# Sequence changes in an antibody Fv against a Sphingomonas head-tail adaptor

A protein surface that mixes greasy side chains, exposed backbone and charged groups poses a chemical problem: a binder must cover the nonpolar parts without stranding the polar ones away from water. The site studied here, on a head-tail adaptor from Sphingomonas, is such a surface, formed largely of strands and loops. All structures and binding outcomes below come from computational prediction, and none has been measured.

Target: MSEFAGSLTQRIELWERSQDRLATGASSETLSMVLSCLAAIVAEGAGAANEAMSVSAMPRFKVTVRRQSEFAIDQQVRWRGRRLVVRQIVDDPMLPDRLVLRCEEQR

Starting Fv: VH: EVQLVESGGGLVQPGGSLRLSCAASEFIYRFSWMSWVRQAPGKGLEWVSVIDFLGNTVYADSVKGRFTISRDSSKNTLYLQMNSLRAEDTAVYYCARTDFVDDRTYWGQGTLVTVSS VL: DIQMTQPPSPLFASVGDRVTITCRASQSIYSYLAWYQQKPGKAPKLLIYKATSLQSGVPSRFSGSGSETEFTLTISSLQPDDFATYYCQQDLSYPYTFGQGTKVEIK

Predicted complex (target, then binder):
């Protein structure tokens, strides 16, 4: 049993956004669930990142998941009632069984 | 409506093996996870294992290395392979399905496993 | 692992009583708590999820409250059908864990 498989203990939901144009011409955002899966979640950044939670910066998280084609930038990861936006997907060819989603919490 | 039916329970000697099955009446969706929960006679509920849509699994410490959860999506069936059984594994084993879209949980009726000499 | 503690069984009550069952978590689980009812020979039945949300089809005499580490299930007016064992369960992170159960018996 690999250490990667044993590290996936957190439940997440993956949600995607779409924008609809209302009859008034205004935009509206619709979210729908894509899947739910286990993940490993680690807060990103050293203690300095925690101390530097400025007005313009939100907490960041490294979310490691089993490889799936449905993961994409700008999707929303929901975890423990928190909403995380996927800002980067790290696809390491030396680790083909997983993807790392670098996420920023949405206020 | 989702219906879950467990089978495969019975009497087995310590150190033996047994495989439980859980047949689901409806197709397993991307938003649904399957679990095993057990209850020893006269005791409380104990979560045993879960498998997510992607096939990732988590086990209770008491069964790690001895039990394996799996599924066959083509048959809408969940399995629990139980090896190296001990008297403390004696319990009713429930299959459960959680649909995260609406937070509904469905339970089977349970199947009894007795581990005794 | 997060341990869940419930008061000792049994809890004796009469039809019409207001019944309160408590549950304590060994660490904060925010509001990730479910309440289950179980009758002899039957599978558990979900009553409350996310600490306070009533599951569809569950009578309104059941309610949940609390957050963090202290949670309460309340039955406002006990009915004959409510004599059963009640379990709390944390669903913040795996492994999920249950309290030992509180059996409500006729006084």
């Amino acid at each position: 049993m690999s250490e990667f498989a044993g590290s996936l203990t957190q439940r997440i939901e993956l949600w995607e956004r779409s924008q609809d144009r209302l009859a008034t011409g205004a935009s509206s955002e619709t979210l729908s669930m894509v899947l739910s899966c286990l993940a490993a979640i680690v807060a990103e950044g050293a203690g300095a990142a925690n101390e530097a939670m400025s007005v313009s910066a939100m907490p960041r998280f490294k979310v490691t998941v089993r490889r799936q084609s449905e993961f994409a930038i700008d999707q929303q990861v929901r975890w423990r009632g928190r909403r995380l936006v996927v800002r980067q997907i790290v696809d390491d060819p030396m680790l083909p069984d997983r993807l790392v989603l670098r996420c920023e919490e949405q206020r | 409506e989702v219906q879950l039916v467990e089978s495969g329970g019975g009497l087995v000697q310590p150190g033996g093996s047994l495989r439980l099955s859980c047949a689901a009446s409806e197709f397993i969706y991307r938003f649904s996870w399957m679990s095993w929960v057990r209850q020893a006679p006269g005791k409380g509920l104990e979560w045993v294992s879960v498998i997510d849509f992607l096939g990732n699994t988590v086990y209770a410490d008491s069964v790690k290395g001895r039990f394996t959860i799996s599924r066959d999506s083509s048959k809408n069936t969940l399995y629990l392979q139980m090896n190296s059984l001990r008297a403390e594994d004696t319990a009713v084993y429930y299959c459960a399905r959680t649909d995260f879209v609406d937070d509904r949980t469905y339970w089977g009726q349970g199947t009894l496993v007795t581990v005794s000499s | 692992d997060i341990q869940m503690t419930q008061p000792p069984s049994p809890l004796f009550a009469s039809v019409g009583d207001r019944v309160t069952i408590t549950c304590r978590a060994s660490q904060s689980i925010y509001s990730y708590l479910a309440w289950y009812q179980q009758k002899p020979g039957k599978a558990p039945k979900l009553l409350i999820y996310k600490a306070t949300s009533l599951q569809s089809g569950v009578p309104s005499r059941f309610s949940g409250s609390g957050s963090e580490t202290e949670f309460t299930l309340t039955i406002s007016s006990l009915q004959p059908d409510d004599f059963a064992t009640y379990y709390c369960q944390q669903d913040l992170s795996y492994p999920y864990t249950f309290g030992q159960g509180t059996k409500v018996e006729i006084k």

Numbering runs sequentially along each chain. Binder residues are marked VH or VL, and unmarked residues belong to the target. Each mutant is compared with the parent sequence, meaning the best design up to that point.

## 1. VH F31H and VH V101L

VH Phe31 rests against Met33, which VH Val101 only grazes. The mutant ranks about level with the parent sequence and is set aside. VH His31 contacts Met33 and Val34, VH Leu101 reaches Met33, and VH Trp33 gains a hydrogen bond to Ser36, but these additions bring no clear predicted benefit.

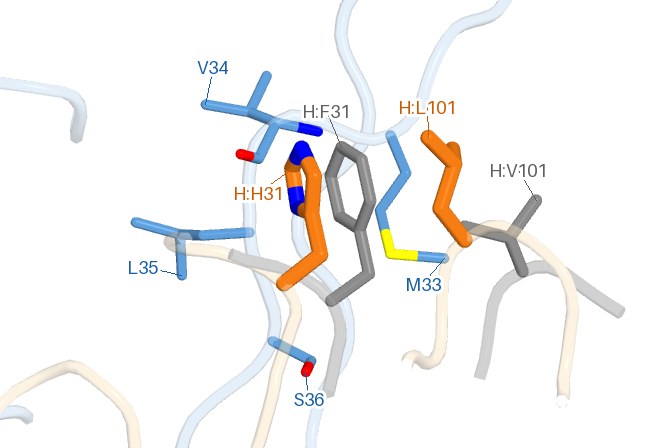
VH F31H and V101L near Met33 and Val34, with old side chains in gray, new ones in orange and target residues in blue. Only one of the repeated predictions is pictured each time, with dashes for its possible hydrogen bonds; the description keeps to bonds found in a majority of the models.

## 2. VH F31W and VH W33K

VH Phe31 touches Met33, while VH Trp33 covers Arg11, Ser36, Cys37 and Leu38 and hydrogen-bonds to the Ser36 backbone. This mutant ranks lower, and its placement on the target is uncertain. Lysine plausibly suits the site poorly, since it removes a broad ring and brings positive charge toward Arg11; the bulkier VH Trp31 may also contribute.

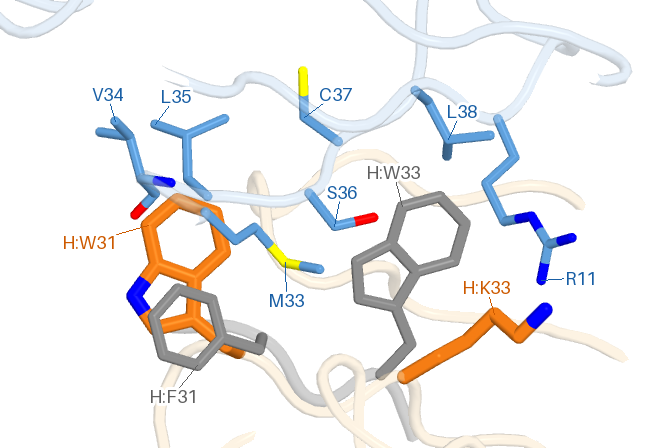
VH F31W and W33K laid onto the parent pose, near Arg11, Met33 and Leu38.

## 3. VH V58T and VL Y94R

VH Val58 and VL Tyr94 both lie against Leu38. Replacing them gives a lower rank, with no reliable binding geometry. A hydroxyl and a charged group are probably poor neighbours for a leucine, although the two effects cannot be separated.

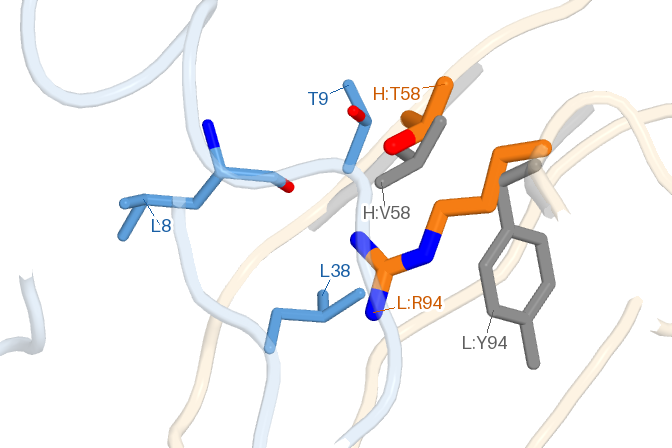
VH V58T and VL Y94R superimposed on the parent pose, beside Leu8, Thr9 and Leu38.

## 4. VH R30V and VH F100G

VH Arg30 forms a salt bridge with Glu70 and a hydrogen bond to the Val34 backbone, and VH Phe100 leans on Arg11. The mutant ranks lower and cannot be placed with confidence. Valine can make neither polar interaction and glycine offers Arg11 no surface, so either loss could be responsible.

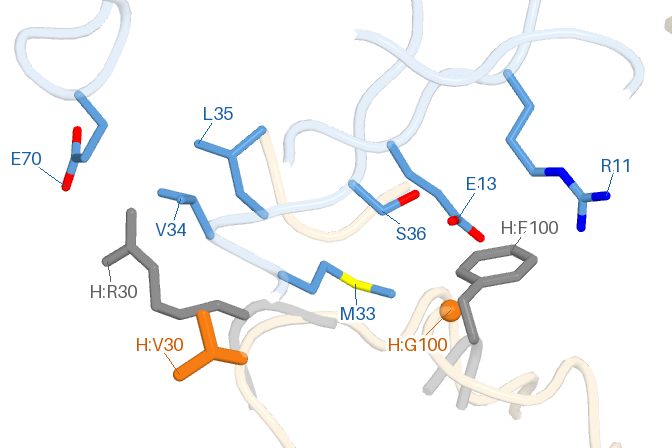
VH R30V and F100G laid onto the parent pose, with Arg11, Val34 and Glu70.

## 5. VH L54D and VH T57F

VH Leu54 sits against Cys37, Arg66 and Gln68, with a backbone hydrogen bond to Arg66; VH Thr57 skims Ala5 and Leu38. The result is a lower rank and an unresolved pose. Aspartate might seem a natural partner for Arg66, but it probably fits the space less well than leucine and is costly to shield from water. The added phenylalanine may interfere too.

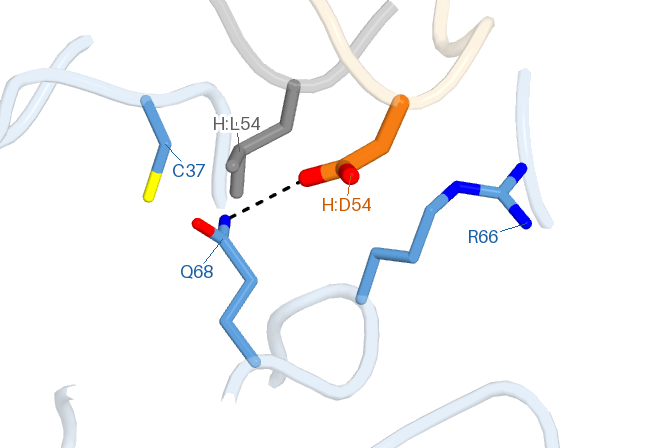
VH L54D beside Cys37, Arg66 and Gln68.

## 6. VH F31H and VH W33F

VH Phe31 contacts Met33, and VH Trp33 spans Arg11 and Ser36 through Leu38, bonding to the Ser36 backbone. The mutant ranks far higher and becomes the parent sequence.

VH His31 keeps the Met33 contact. VH Phe33 covers the same residues as tryptophan without its hydrogen bond, while VH Arg30 gains a backbone-to-backbone bond with Ser36. The smaller ring may let the loop settle against the strand. Because F31H also appears in the level mutant 1, W33F is the likelier cause, though it is never tested alone.

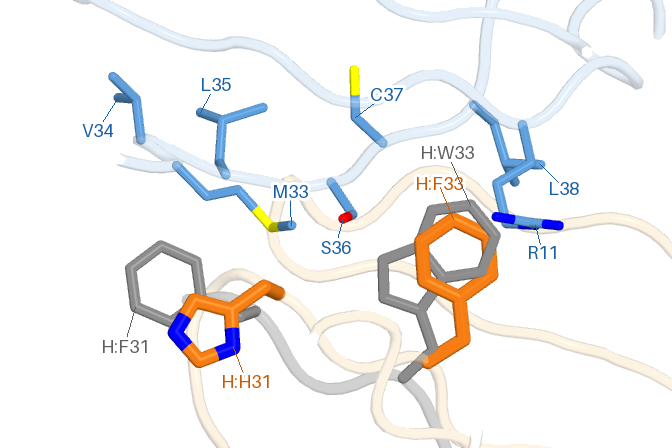
VH F31H and W33F against Arg11 and the stretch from Met33 to Leu38.

## 7. VH D52A and VH L54M

VH Asp52 touches Cys37 and Leu38 and hydrogen-bonds to the Leu38 backbone. VH Leu54 now contacts Phe71 as well as Cys37, Arg66 and Gln68. The mutant falls far lower in rank, with no dependable pose. Alanine cannot accept the backbone hydrogen bond, and flexible methionine, though nonpolar, may not reproduce the branched shape of leucine.

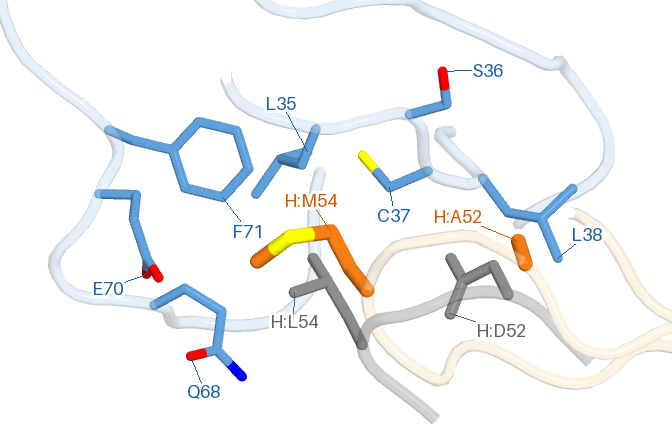
VH D52A and L54M superimposed on the parent pose, near Cys37, Leu38, Gln68 and Phe71.

## 8. VH L54G and VH G55L

These changes shift leucine one position along the loop, from its seat among Cys37, Arg66, Gln68 and Phe71 to where VH Gly55 brushes Arg66. The mutant ranks far lower. VH Gly54 retains only faint contact with Arg66 and Gln68, and VH Leu55 hardly reaches Arg66. The vacated space apparently cannot be filled from next door, and a new contact between VH Phe100 and Met33 does not compensate.

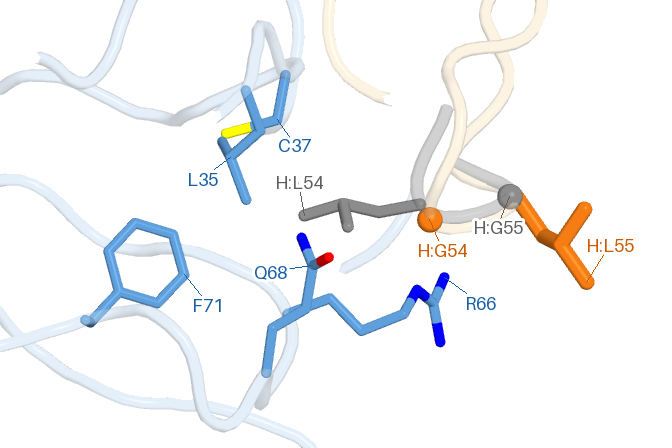
VH L54G and G55L near Cys37, Arg66, Gln68 and Phe71.

## 9. VH V50I and VL L92Q

VH Val50 lies just within reach of Leu38, and VL Leu92 rests on Arg80. A lower rank follows. VH Ile50 makes no consistent target contact, and VL Gln92 trades packing for backbone hydrogen bonds to Gln10 and Arg80. Nonpolar contact with the long arginine side chain may be worth more than these bonds.

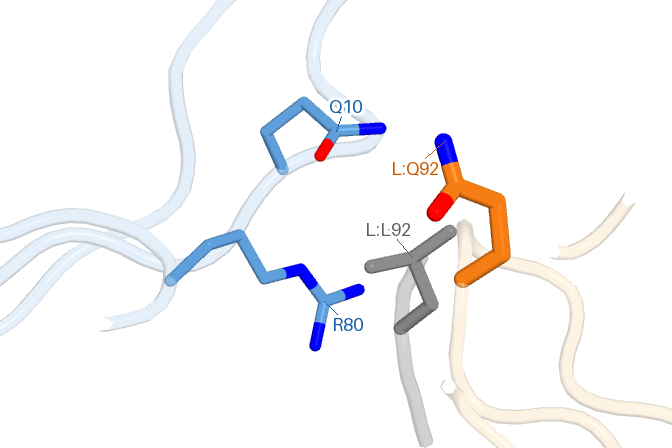
VL L92Q beside Gln10 and Arg80.

## 10. VH F33M and VL Y32R

VH Phe33 covers Arg11, Ser36, Cys37 and Leu38. VL Tyr32 lies along Arg80 and hydrogen-bonds to the backbones of Arg80 and Gly81. The mutant ranks below the parent sequence.

VH Met33 misses Ser36, and VL Arg32 brings like charge close to Arg11. VH Asp103 gains a salt bridge to Arg11, but VH Val101 loses Met33 and VL Tyr94 loses Thr9. Repulsion and thinner packing are both plausible causes.

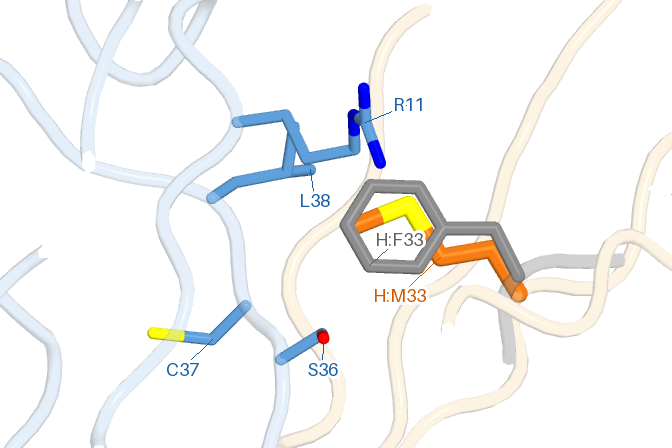
VH F33M against Arg11, Ser36, Cys37 and Leu38.

## 11. VH G55K and VL Y96W

VH Gly55 and VL Tyr96 have only marginal contact with Arg66 and Arg11, respectively. The ranking is essentially unchanged, so the parent sequence stays. Both replacements remain peripheral. Gains elsewhere, including VH Phe53 on Leu35 and VL Tyr94 on Arg11, appear to offset losses at Met33, Ser36 and Arg80.

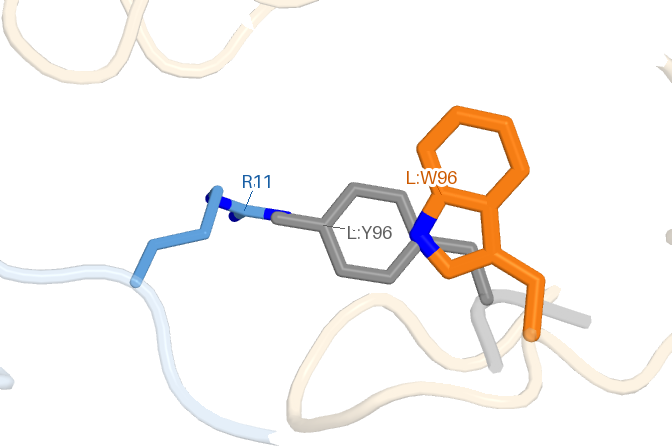
VL Y96W near Arg11.

## 12. VH N56D and VL Y30R

VH Asn56 contacts Leu8, Leu38 and Arg66 and hydrogen-bonds to the last, while VL Tyr30 grazes Arg80. This pair ranks lower. VH Asp56 forms a salt bridge with Arg66 but loses Leu38, VL Arg30 stays marginal, and packing at Met33 and Ser36 diminishes. The ion pair may not repay the cost of putting charge beside leucines, and an extra arginine near Arg80 could also be unfavorable.

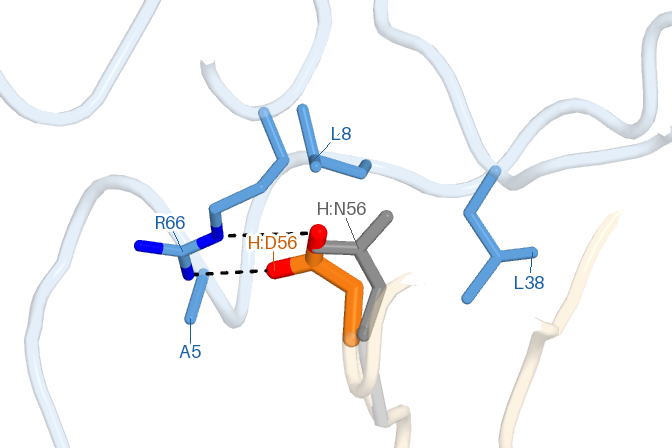
VH N56D among Leu8, Leu38 and Arg66.

## 13. VL Y32L and VL L92I

Both original residues lie against Arg80, and VL Tyr32 also bonds to the backbones of Arg80 and Gly81. The mutant ranks higher, and both changes are carried forward. VL Leu32 and VL Ile92 maintain the Arg80 packing without those hydrogen bonds, and VH Phe100 gains contact with Met33. Compact aliphatic groups may fit the arginine's hydrocarbon stem better, but neither change can be credited individually.

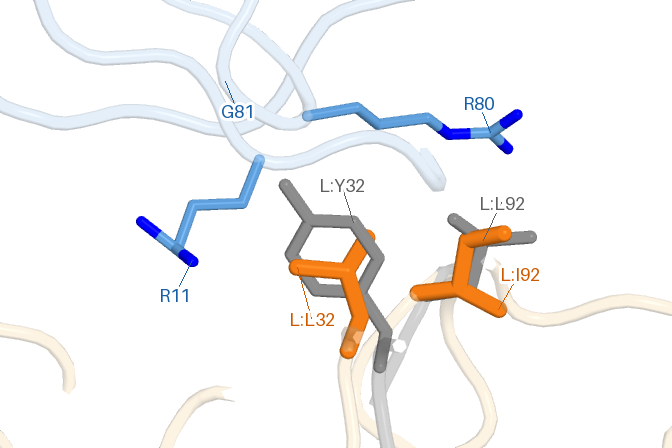
VL Y32L and L92I near Arg11, Arg80 and Gly81.

## 14. VH H31Y and VH F33G

VH His31 touches Met33, and VH Phe33 bridges Arg11 and Ser36 through Leu38. The mutant ranks far lower. VH Tyr31 adds contact with Leu35 and a backbone bond to Ser36, and VL Tyr96 bonds to Arg11. However, VH Gly33 has no stable contact, and VH Phe100 leaves Met33. Loss of the central ring probably outweighs the gains around it.

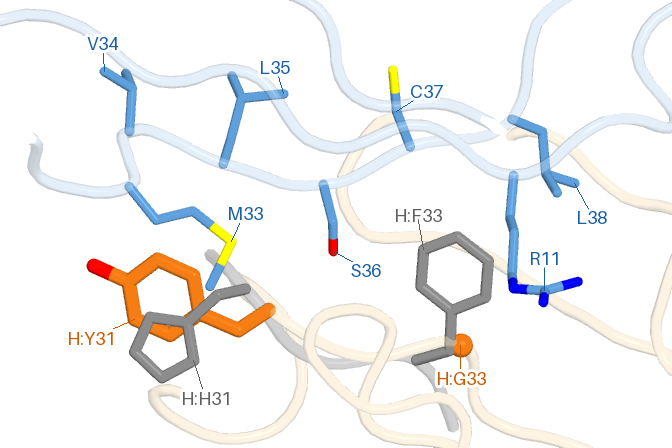
VH H31Y and F33G beside Arg11 and the stretch from Met33 to Leu38.

## 15. VH R30G and VH V101I

VH Arg30 lies along Val34 and Leu35, bonds to the Val34 and Ser36 backbones, and pairs with Glu70. VH Val101 touches Met33. Together the changes lower the rank. VH Ile101 preserves its contact, whereas VH Gly30 keeps only the backbone bond with Ser36, which points to the missing arginine side chain as the likelier cause.

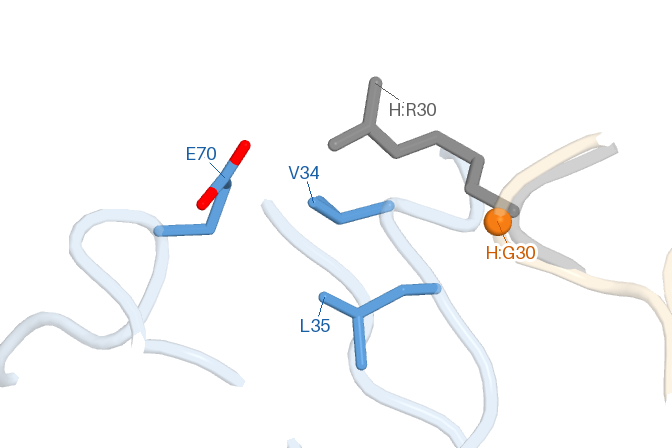
VH R30G near Val34, Leu35 and Glu70.

## 16. VH F53L and VL L32F

VH Phe53 rests on Leu35, and VL Leu32 on Arg80. The mutant ranks lower. Both replacements keep their partners, so direct contacts explain little. VH Arg30 loses Leu35 and VH Phe100 loses Met33, which may reflect a small shift in fit.

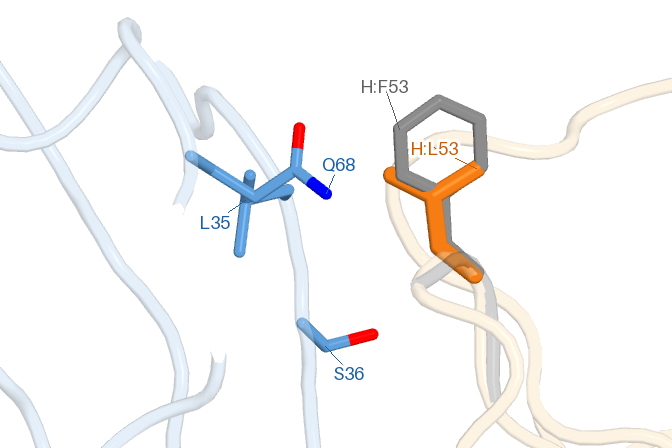
VH F53L near Leu35, Ser36 and Gln68.

## 17. VH R30H and VH L54R

VH Arg30 links Val34, Leu35 and Ser36 with Glu70, while VH Leu54 nestles among Cys37, Arg66, Gln68 and Phe71. The mutant ranks far lower, and no trustworthy complex emerges. Histidine is shorter and mostly neutral, so it probably cannot sustain the salt bridge. VH Arg54 would also put positive charge beside Arg66, in a space that seems suited to leucine.

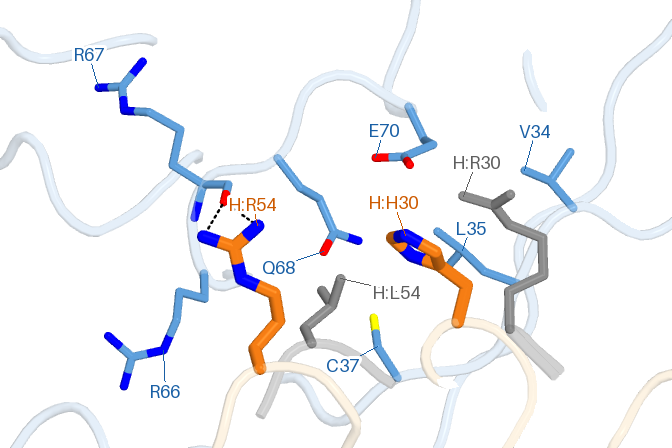
VH R30H and L54R near Val34, Cys37, Arg66 and Glu70.

## 18. VH V101L and VL S93T

VH Val101 contacts Met33, and VL Ser93 only skims Thr9, Gln10 and Arg80. The mutant ranks higher, and both changes are kept.

VH Leu101 stays on Met33, and VL Thr93 hydrogen-bonds to Gln10. VH His31 gains a bond to the Met33 backbone as VH Phe100 loses contact with that residue. Threonine's branching may hold its hydroxyl in a useful orientation, although the contribution of V101L is not isolated.

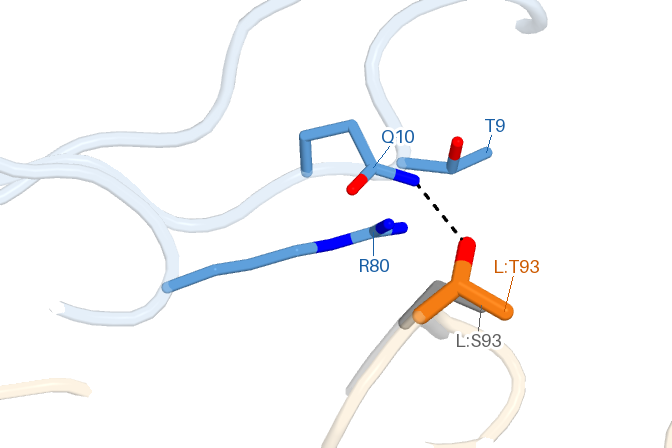
VL S93T beside Thr9, Gln10 and Arg80.

## The resulting design and the target's preferences

Mutant 18 is the best design overall. It ranks far higher than the starting Fv, has a confidently predicted interface, and carries VH F31H, W33F and V101L with VL Y32L, L92I and S93T.

Final Fv: VH: EVQLVESGGGLVQPGGSLRLSCAASEFIYRHSFMSWVRQAPGKGLEWVSVIDFLGNTVYADSVKGRFTISRDSSKNTLYLQMNSLRAEDTAVYYCARTDFLDDRTYWGQGTLVTVSS VL: DIQMTQPPSPLFASVGDRVTITCRASQSIYSLLAWYQQKPGKAPKLLIYKATSLQSGVPSRFSGSGSETEFTLTISSLQPDDFATYYCQQDITYPYTFGQGTKVEIK

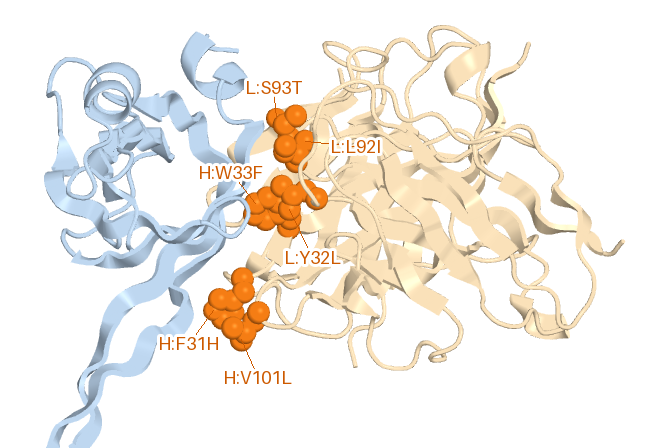
The final complex, with the target in pale blue, the binder in pale orange and side chains that differ from the start as orange spheres.

The predictions favor a binder that follows the strand from Met33 to Leu38, covering its side chains and bonding to its backbone. At the centre they favor phenylalanine at VH 33, a long cation at VH 30 to reach Glu70 and the Val34 backbone, and aspartate at VH 52 for the Leu38 backbone. Branched, nonpolar VH Leu54 occupies the space by Cys37 and Phe71, with neutral VH Asn56 beside Arg66.

Around this core, VH His31 and VH Leu101 meet Met33, VH Phe53 meets Leu35, VH Phe100 lies on Arg11, and VH Val58 and VL Tyr94 cover Leu38. Aliphatic residues at VL 32 and VL 92 suit Arg80, and threonine at VL 93 suits Gln10.

Since every mutant combines changes, these preferences remain inferences. The predictions disfavor stripping side chains from VH 30, 33 or 54, adding positive charge near Arg11, and trading close nonpolar contact for polar groups, even when a new hydrogen bond or salt bridge results.